# Substitutions in a minibinder against an Acinetobacter tetratricopeptide repeat protein

The target is a tetratricopeptide repeat protein from Acinetobacter.

Target sequence: SEPDPMLAIEYYQKAVKENFYPAINNLADIYENGSGVEQNINKAVELYNIAAEQGIAAAEWSLGLLYFNGDLVDQNIPLAQYWLQKAEANGWFPAQDLLISIDENYQKI

Starting binder sequence: MTEEEKAESTLERLKQKFELAKKFIEKNPKDEQVRDALQASKELIKNILEKNPQPKEIKEEYKKIIEEIEELLSQ

All structures and outcomes here are computed predictions, not experimental measurements.

## Lys23Ile

The Lys23Ile mutant shows greatly reduced predicted binding compared with the starting design, the initial reference. Binder Lys23, on helix 1, forms a salt bridge with target Asp97. Isoleucine has no charge to offer, which may be why the mutant cannot be placed reliably on the target.

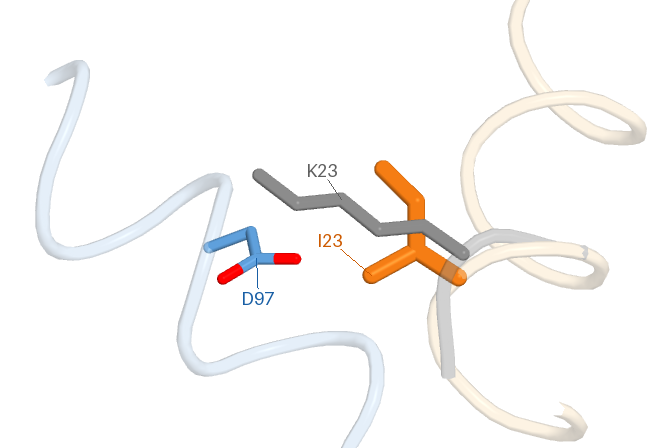
Lys23Ile overlaid on the reference pose near Asp97, with the old side chain gray, the new one orange and target residues blue. The close-ups each come from a single predicted structure, whose polar contacts are dashed; the text goes by what most predictions agree on, which may be fewer bonds.

## Gln33Lys

Gln33Lys seems to hurt predicted binding severely. On helix 2, binder Gln33 hydrogen-bonds to the backbone of target Asn90 and rests against Trp92. With lysine, no dependable complex emerges; the longer, charged side chain may fit this spot poorly.

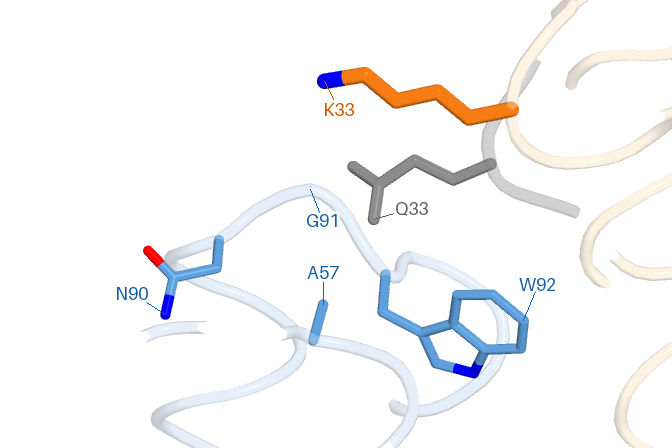
Gln33Lys overlaid on the reference pose near target Asn90, Gly91 and Trp92.

## Arg13Tyr, Leu14Glu, Ala21Leu and Phe24Lys

Once Arg13Tyr, Leu14Glu, Ala21Leu and Phe24Lys are introduced, the modelled interaction weakens sharply. In the reference, binder Arg13 forms salt bridges with target Glu32 and Asp71, Leu14 touches target Asn33, and Phe24 covers target Phe93 and Pro94. Ala21 has no consistent partner. The mutant's placement is uncertain, and no single substitution can be blamed.

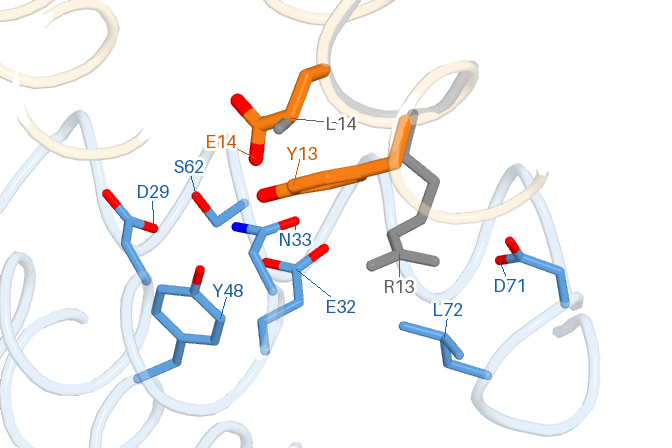
Arg13Tyr and Leu14Glu overlaid on the reference pose near target Glu32, Asn33 and Asp71.

## Leu44Ile

By computation, Leu44Ile appears to boost binding. Binder Leu44, on helix 2, lies against target Asp29, Asn33 and Ser35, with a backbone hydrogen bond to Ser35. Isoleucine preserves these contacts and also reaches target Ile30, suggesting a snugger nonpolar fit in this background. The mutant becomes the reference.

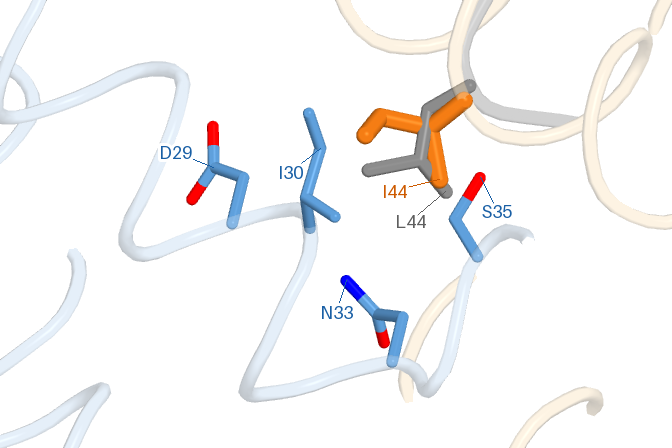
Leu44Ile with target Asp29, Ile30, Asn33 and Ser35.

## Lys46Met

If the binder undergoes Lys46Met, its complex is predicted to form more readily. Neither side chain at this helix 2 position touches the target consistently, so the contacts do not explain the gain. Met46 joins Ile44 in the reference.

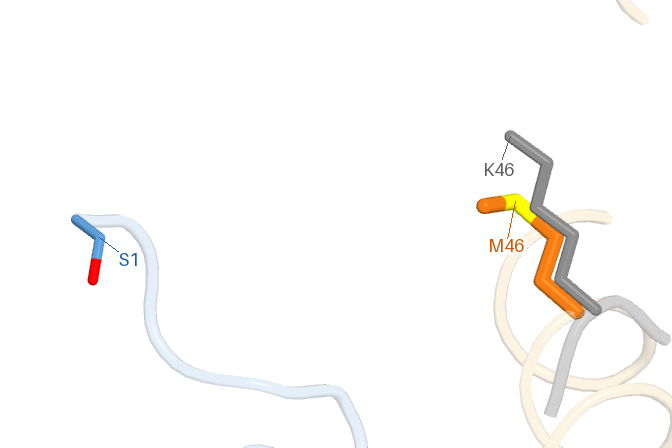
Lys46Met with target Ser1.

## Ile48Thr

In the modelled complex, the Ile48Thr mutant binds less favorably than the reference. On helix 2, binder Ile48 leans on target Ser35, whereas threonine hydrogen-bonds to it. Binder Asn47 gains contact with target Pro5, but Ile44 loses its packing against target Ser35 and Arg13 its hydrogen bond to target Asn33. Polar groups must give up water to bond at an interface, so the new bonds may not repay the lost packing. Ile48 stays.

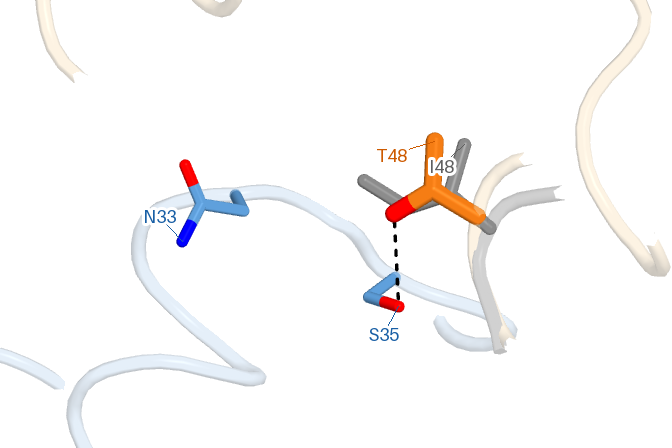
Ile48Thr with target Asn33 and Ser35.

## Phe24Trp

The Phe24Trp mutant shows improved predicted binding. Both aromatic side chains reach from helix 1 to target Phe93 and Pro94. The partners are unchanged, but the larger indole ring plausibly covers this nonpolar patch more fully. Trp24 is carried forward.

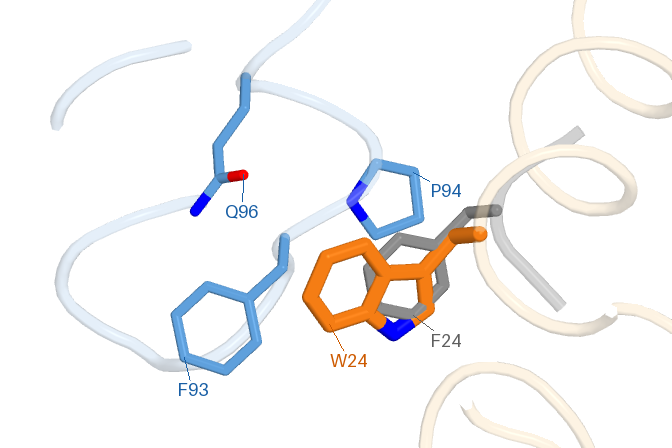
Phe24Trp with target Phe93, Pro94 and Gln96.

## Arg13Met, Ile44Val, Lys51Asn and Asn52Ser

Together, Arg13Met, Ile44Val, Lys51Asn and Asn52Ser seem to hurt predicted binding badly. Methionine cannot reproduce the salt bridges from binder Arg13 to target Glu32 and Asp71. The other substitutions shorten residues that meet the target: Ile44 around Ile30, Lys51 at Gly36, and the loop residue Asn52 at the backbone of Gly34 and Gly36. No reliable pose results, and any of these changes could contribute.

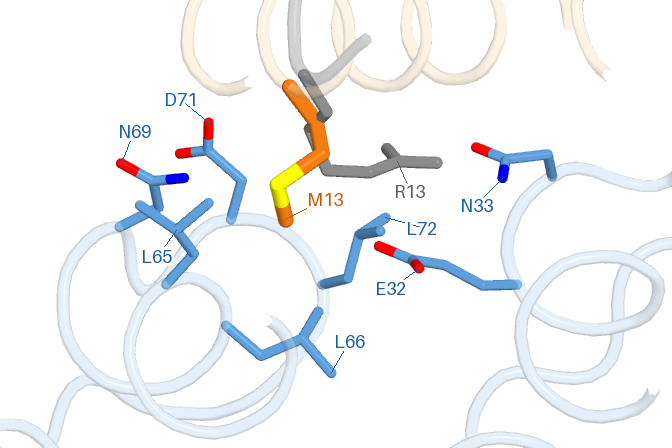
Arg13Met with target Glu32, Asn33, Asp71 and Leu72.

## Lys17Asp, Asn47Glu, Ile48Phe and Gln54Ser

Once Lys17Asp, Asn47Glu, Ile48Phe and Gln54Ser are introduced, the predicted interaction weakens greatly, and its geometry becomes uncertain. Binder Lys17, on helix 1, pairs with target Asp29 and Glu32 and hydrogen-bonds to Ser62, so an aspartate here is probably repelled. However, binder Asn47 and Ile48 both engage target Ser35, and replacing them may also matter. Gln54, in a binder loop, makes no lasting contact.

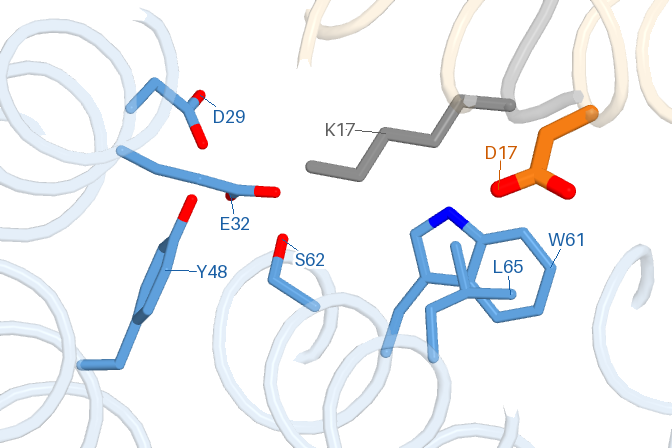
Lys17Asp overlaid on the reference pose near target Asp29, Glu32 and Ser62.

## Gln16Met, Leu20Phe, Ile44Leu and Met46Lys

The combination of Gln16Met, Leu20Phe, Ile44Leu and Met46Lys appears to boost computed binding. On helix 1, Met16 trades glutamine's hydrogen bond to target Asn69 for packing against Leu65 and Asn69. Binder Phe20 keeps leucine's contact with target Trp61 and extends to Leu98.

The other two substitutions restore starting residues. Leu44 now makes the same contacts as isoleucine, including target Ile30, and Lys46 still lacks a steady partner. Broader nonpolar coverage by helix 1 is a reasonable explanation, though no substitution is isolated. All four enter the reference.

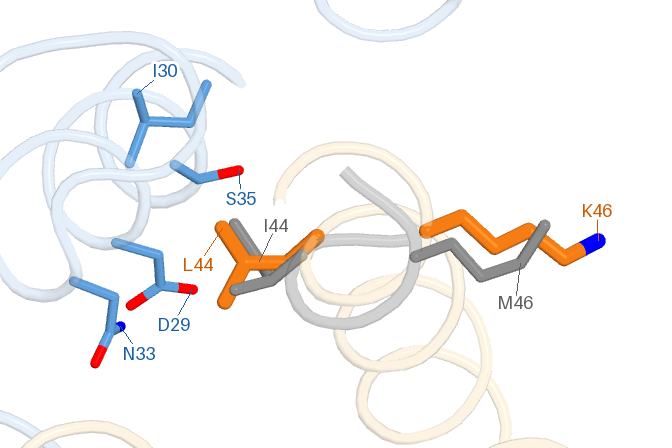
Ile44Leu and Met46Lys with target Asp29, Ile30, Asn33 and Ser35.

## Glu43Ala

If the binder undergoes Glu43Ala, its complex is expected to form about as readily. Neither residue at this helix 2 position engages the target steadily, which may explain why removing the charge matters little. The reference keeps Glu43.

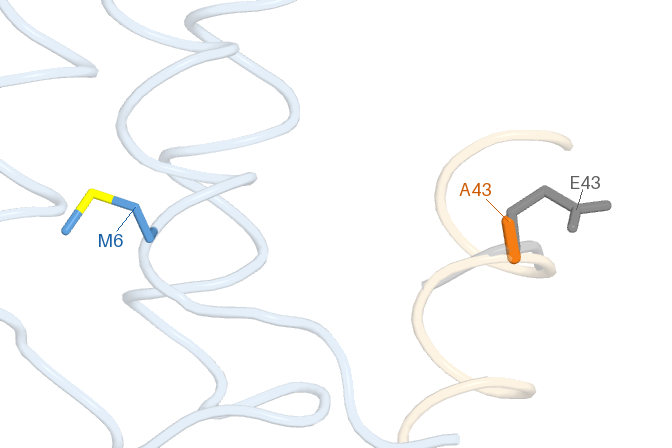
Glu43Ala with target Met6.

## Leu44Glu

In the prediction, the Leu44Glu mutant binds less favorably than the reference. Leucine's packing across target Asp29, Ile30, Asn33 and Ser35 gives way to a hydrogen bond with Asn33. Binder Gln33 and Asn47 also lose their hydrogen bonds to target Asn90 and Ser35, respectively, although new contacts appear with target Asp71, Gln96 and Asp97. A carboxylate probably suits this site poorly because it sacrifices nonpolar contact and sits near another acid. Leu44 stays.

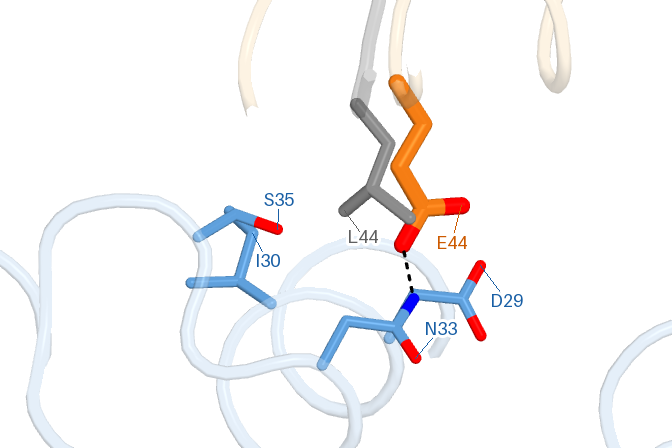
Leu44Glu with target Asp29, Ile30, Asn33 and Ser35.

## Lys17Asp, Trp24Leu, Val34Ile and Asn47Glu

The mutant carrying Lys17Asp, Trp24Leu, Val34Ile and Asn47Glu shows much reduced predicted binding and no trustworthy pose. It again reverses the charge facing target Asp29 and Glu32 and alters a hydrogen-bonding partner of target Ser35. It also removes the ring over target Phe93 and enlarges binder Val34, which sits against target Trp92 and Pro94. Charge repulsion is a plausible cause, but Lys17Asp is not tested alone.

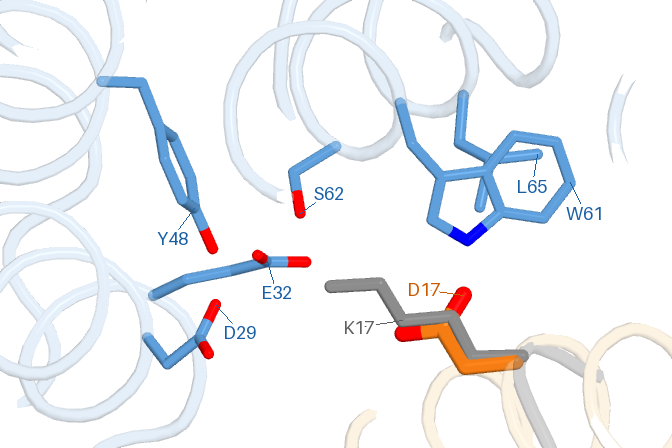
Lys17Asp overlaid on the reference pose near target Asp29, Glu32 and Leu65.

## Asn47Asp

Asn47Asp seems roughly neutral for predicted binding. Binder Asn47, on helix 2, hydrogen-bonds to both the side chain and the backbone of target Ser35. Aspartate, lacking the amide donor, keeps only the side-chain bond, and binder Leu44 loses its contacts with target Asn33 and Ser35. The contacts do not show why these losses cost so little. The reference retains Asn47.

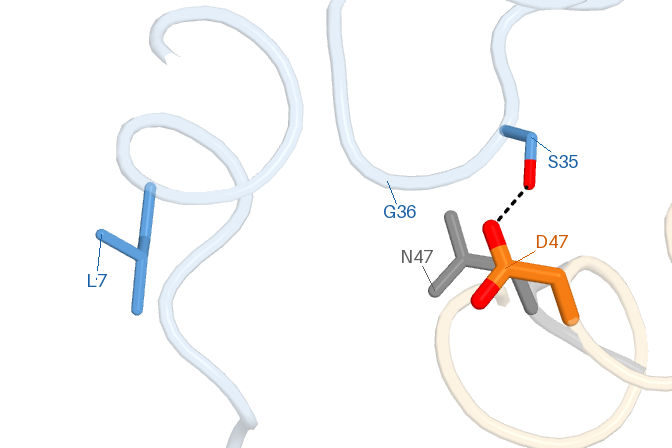
Asn47Asp with target Leu7, Ser35 and Gly36.

## Arg13Ile, Met16Phe, Trp24Leu and Gln33Ala

Once Arg13Ile, Met16Phe, Trp24Leu and Gln33Ala are introduced, the modelled interaction weakens drastically, and the binder adopts a different pose. Position 13 loses target Glu32 and finds no steady replacement. Position 16 moves from target Leu65 and Asn69 to the target's Phe20 and Pro22. Binder Leu24 only grazes target Tyr11 and Glu18, while Ala33 meets target Leu7, Glu10 and Tyr11; both have left the patch around target Trp92 and Phe93. The combined losses presumably undermine the original arrangement.

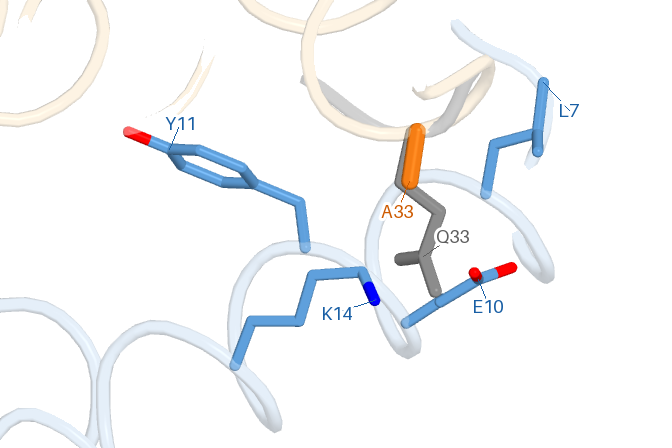
Gln33Ala near target Leu7, Glu10 and Tyr11, with the reference binder overlaid on the mutant's pose.

## Ala40Val

By computation, Ala40Val appears to be about neutral. Binder Ala40, on helix 2, just brushes target Asn26, and valine brushes Asp29 as well. Binder Gln33 gains a hydrogen bond to the backbone of target Gly91. These additions are apparently too marginal to matter, and Ala40 remains.

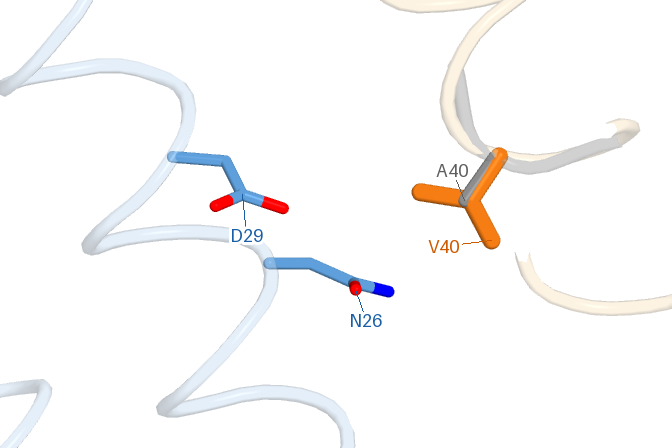
Ala40Val with target Asn26 and Asp29.

## Arg13Lys

If the binder undergoes Arg13Lys, its complex is predicted to form far less readily. In the current reference, Arg13 on helix 1 forms a salt bridge with target Glu32, hydrogen-bonds to that residue's backbone and to Asn33, and lies against Leu72. Lysine keeps the Leu72 contact but pairs with target Asp71 instead, and binder Met16 loses contact with target Asn69. Positive charge alone thus seems insufficient. Arginine's broad guanidinium group can probably span acceptors that lysine's single amine cannot.

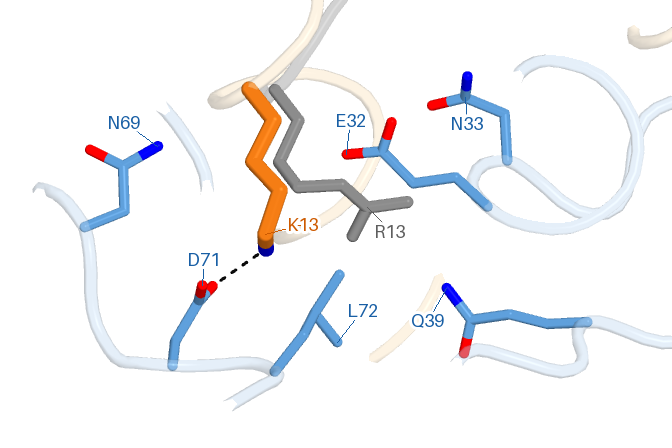
Arg13Lys with target Glu32, Asn33, Asp71 and Leu72.

## Met16Leu, Lys23Met, Gln33Asp and Lys51Phe

In the modelled complex, the mutant with Met16Leu, Lys23Met, Gln33Asp and Lys51Phe binds far less favorably than the reference. Position 16 shifts from target Leu65 and Asn69 to Phe68. Binder Met23 touches target Asp97 without the former salt bridge, and Asp33 keeps target Trp92 but loses the bond to Asn90. Phe51, like lysine, rests on target Gly36.

Elsewhere, binder Asn47 releases target Ser35, while binder Ser9 and Phe20 gain contacts with target Asp71 and Asp97, respectively. The lost polar interactions may collectively outweigh these gains.

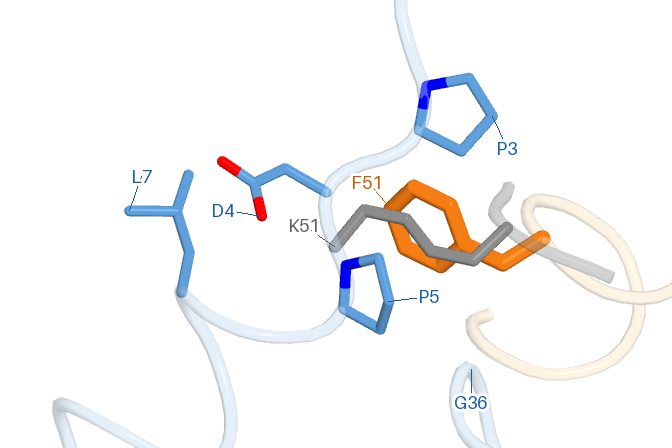
Lys51Phe with target Pro3, Pro5 and Gly36.

## Arg13Ala, Lys23His, Leu44Met and Asn47Tyr

The mutant combining Arg13Ala, Lys23His, Leu44Met and Asn47Tyr shows sharply reduced predicted binding and cannot be positioned with confidence. Alanine removes the group that engages target Glu32, and mostly neutral histidine is probably a poor partner for target Asp97. Both helix 2 substitutions reshape the surface facing target Ser35. Their separate effects are unknown, and the reference stands.

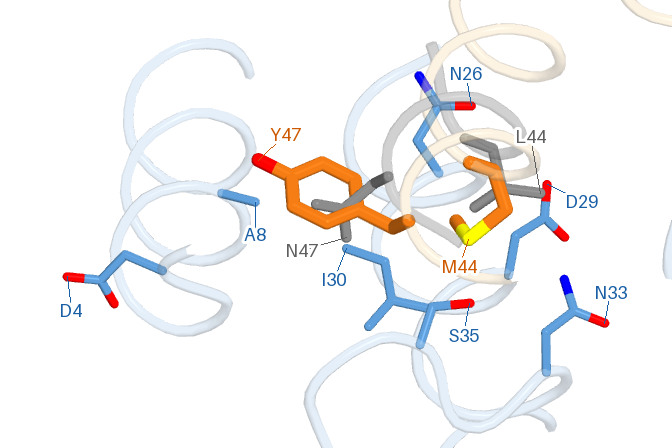
Leu44Met and Asn47Tyr with target Asp29, Ile30, Asn33 and Ser35.

## The design carrying Gln16Met, Leu20Phe and Phe24Trp

The best design overall differs from the start by Gln16Met, Leu20Phe and Phe24Trp, all on helix 1. Its predicted binding is far better than that of the starting design, and its interface is modelled with confidence.

Final binder sequence: MTEEEKAESTLERLKMKFEFAKKWIEKNPKDEQVRDALQASKELIKNILEKNPQPKEIKEEYKKIIEEIEELLSQ

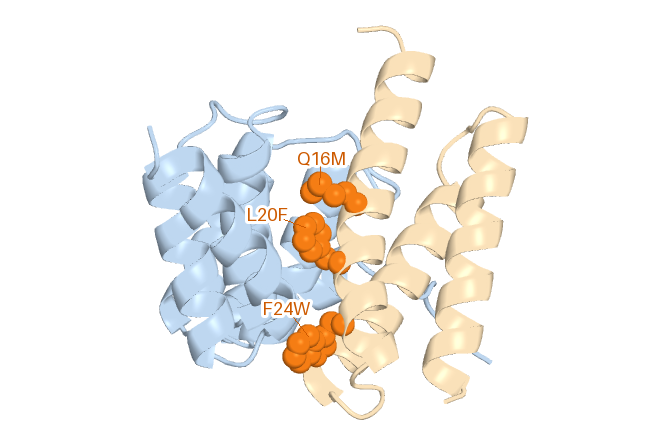
The final complex, with the target pale blue, the binder pale orange, and the side chains from Gln16Met, Leu20Phe and Phe24Trp as orange spheres.

## What this target wants from a binder

The predictions favor a helix 1 that meets the target's acids with positive side chains: Arg13 at target Glu32, Lys17 at target Asp29 and Glu32, and Lys23 at target Asp97. Single substitutions support arginine at 13 and lysine at 23, whereas the case for Lys17 rests on its contacts and on combined mutants.

Alongside these charges, the predictions favor large nonpolar side chains. Tryptophan at 24, over target Phe93 and Pro94, helps on its own. Methionine at 16, against target Leu65, and phenylalanine at 20, against target Trp61 and Leu98, are supported only as part of a group.

On helix 2, the favored arrangement keeps Gln33 bonded to the backbone of target Asn90, with binder Val34 and Ala37 against target Trp92. Leucine or isoleucine at 44 and isoleucine at 48 supply aliphatic packing around target Ser35. Ala40Val, Glu43Ala and Asn47Asp are tolerated without predicted benefit.

The changes to avoid are stripping the positive charges from helix 1, treating lysine as equivalent to Arg13, placing lysine at 33, and exchanging the packing at 44 or 48 for polar contacts.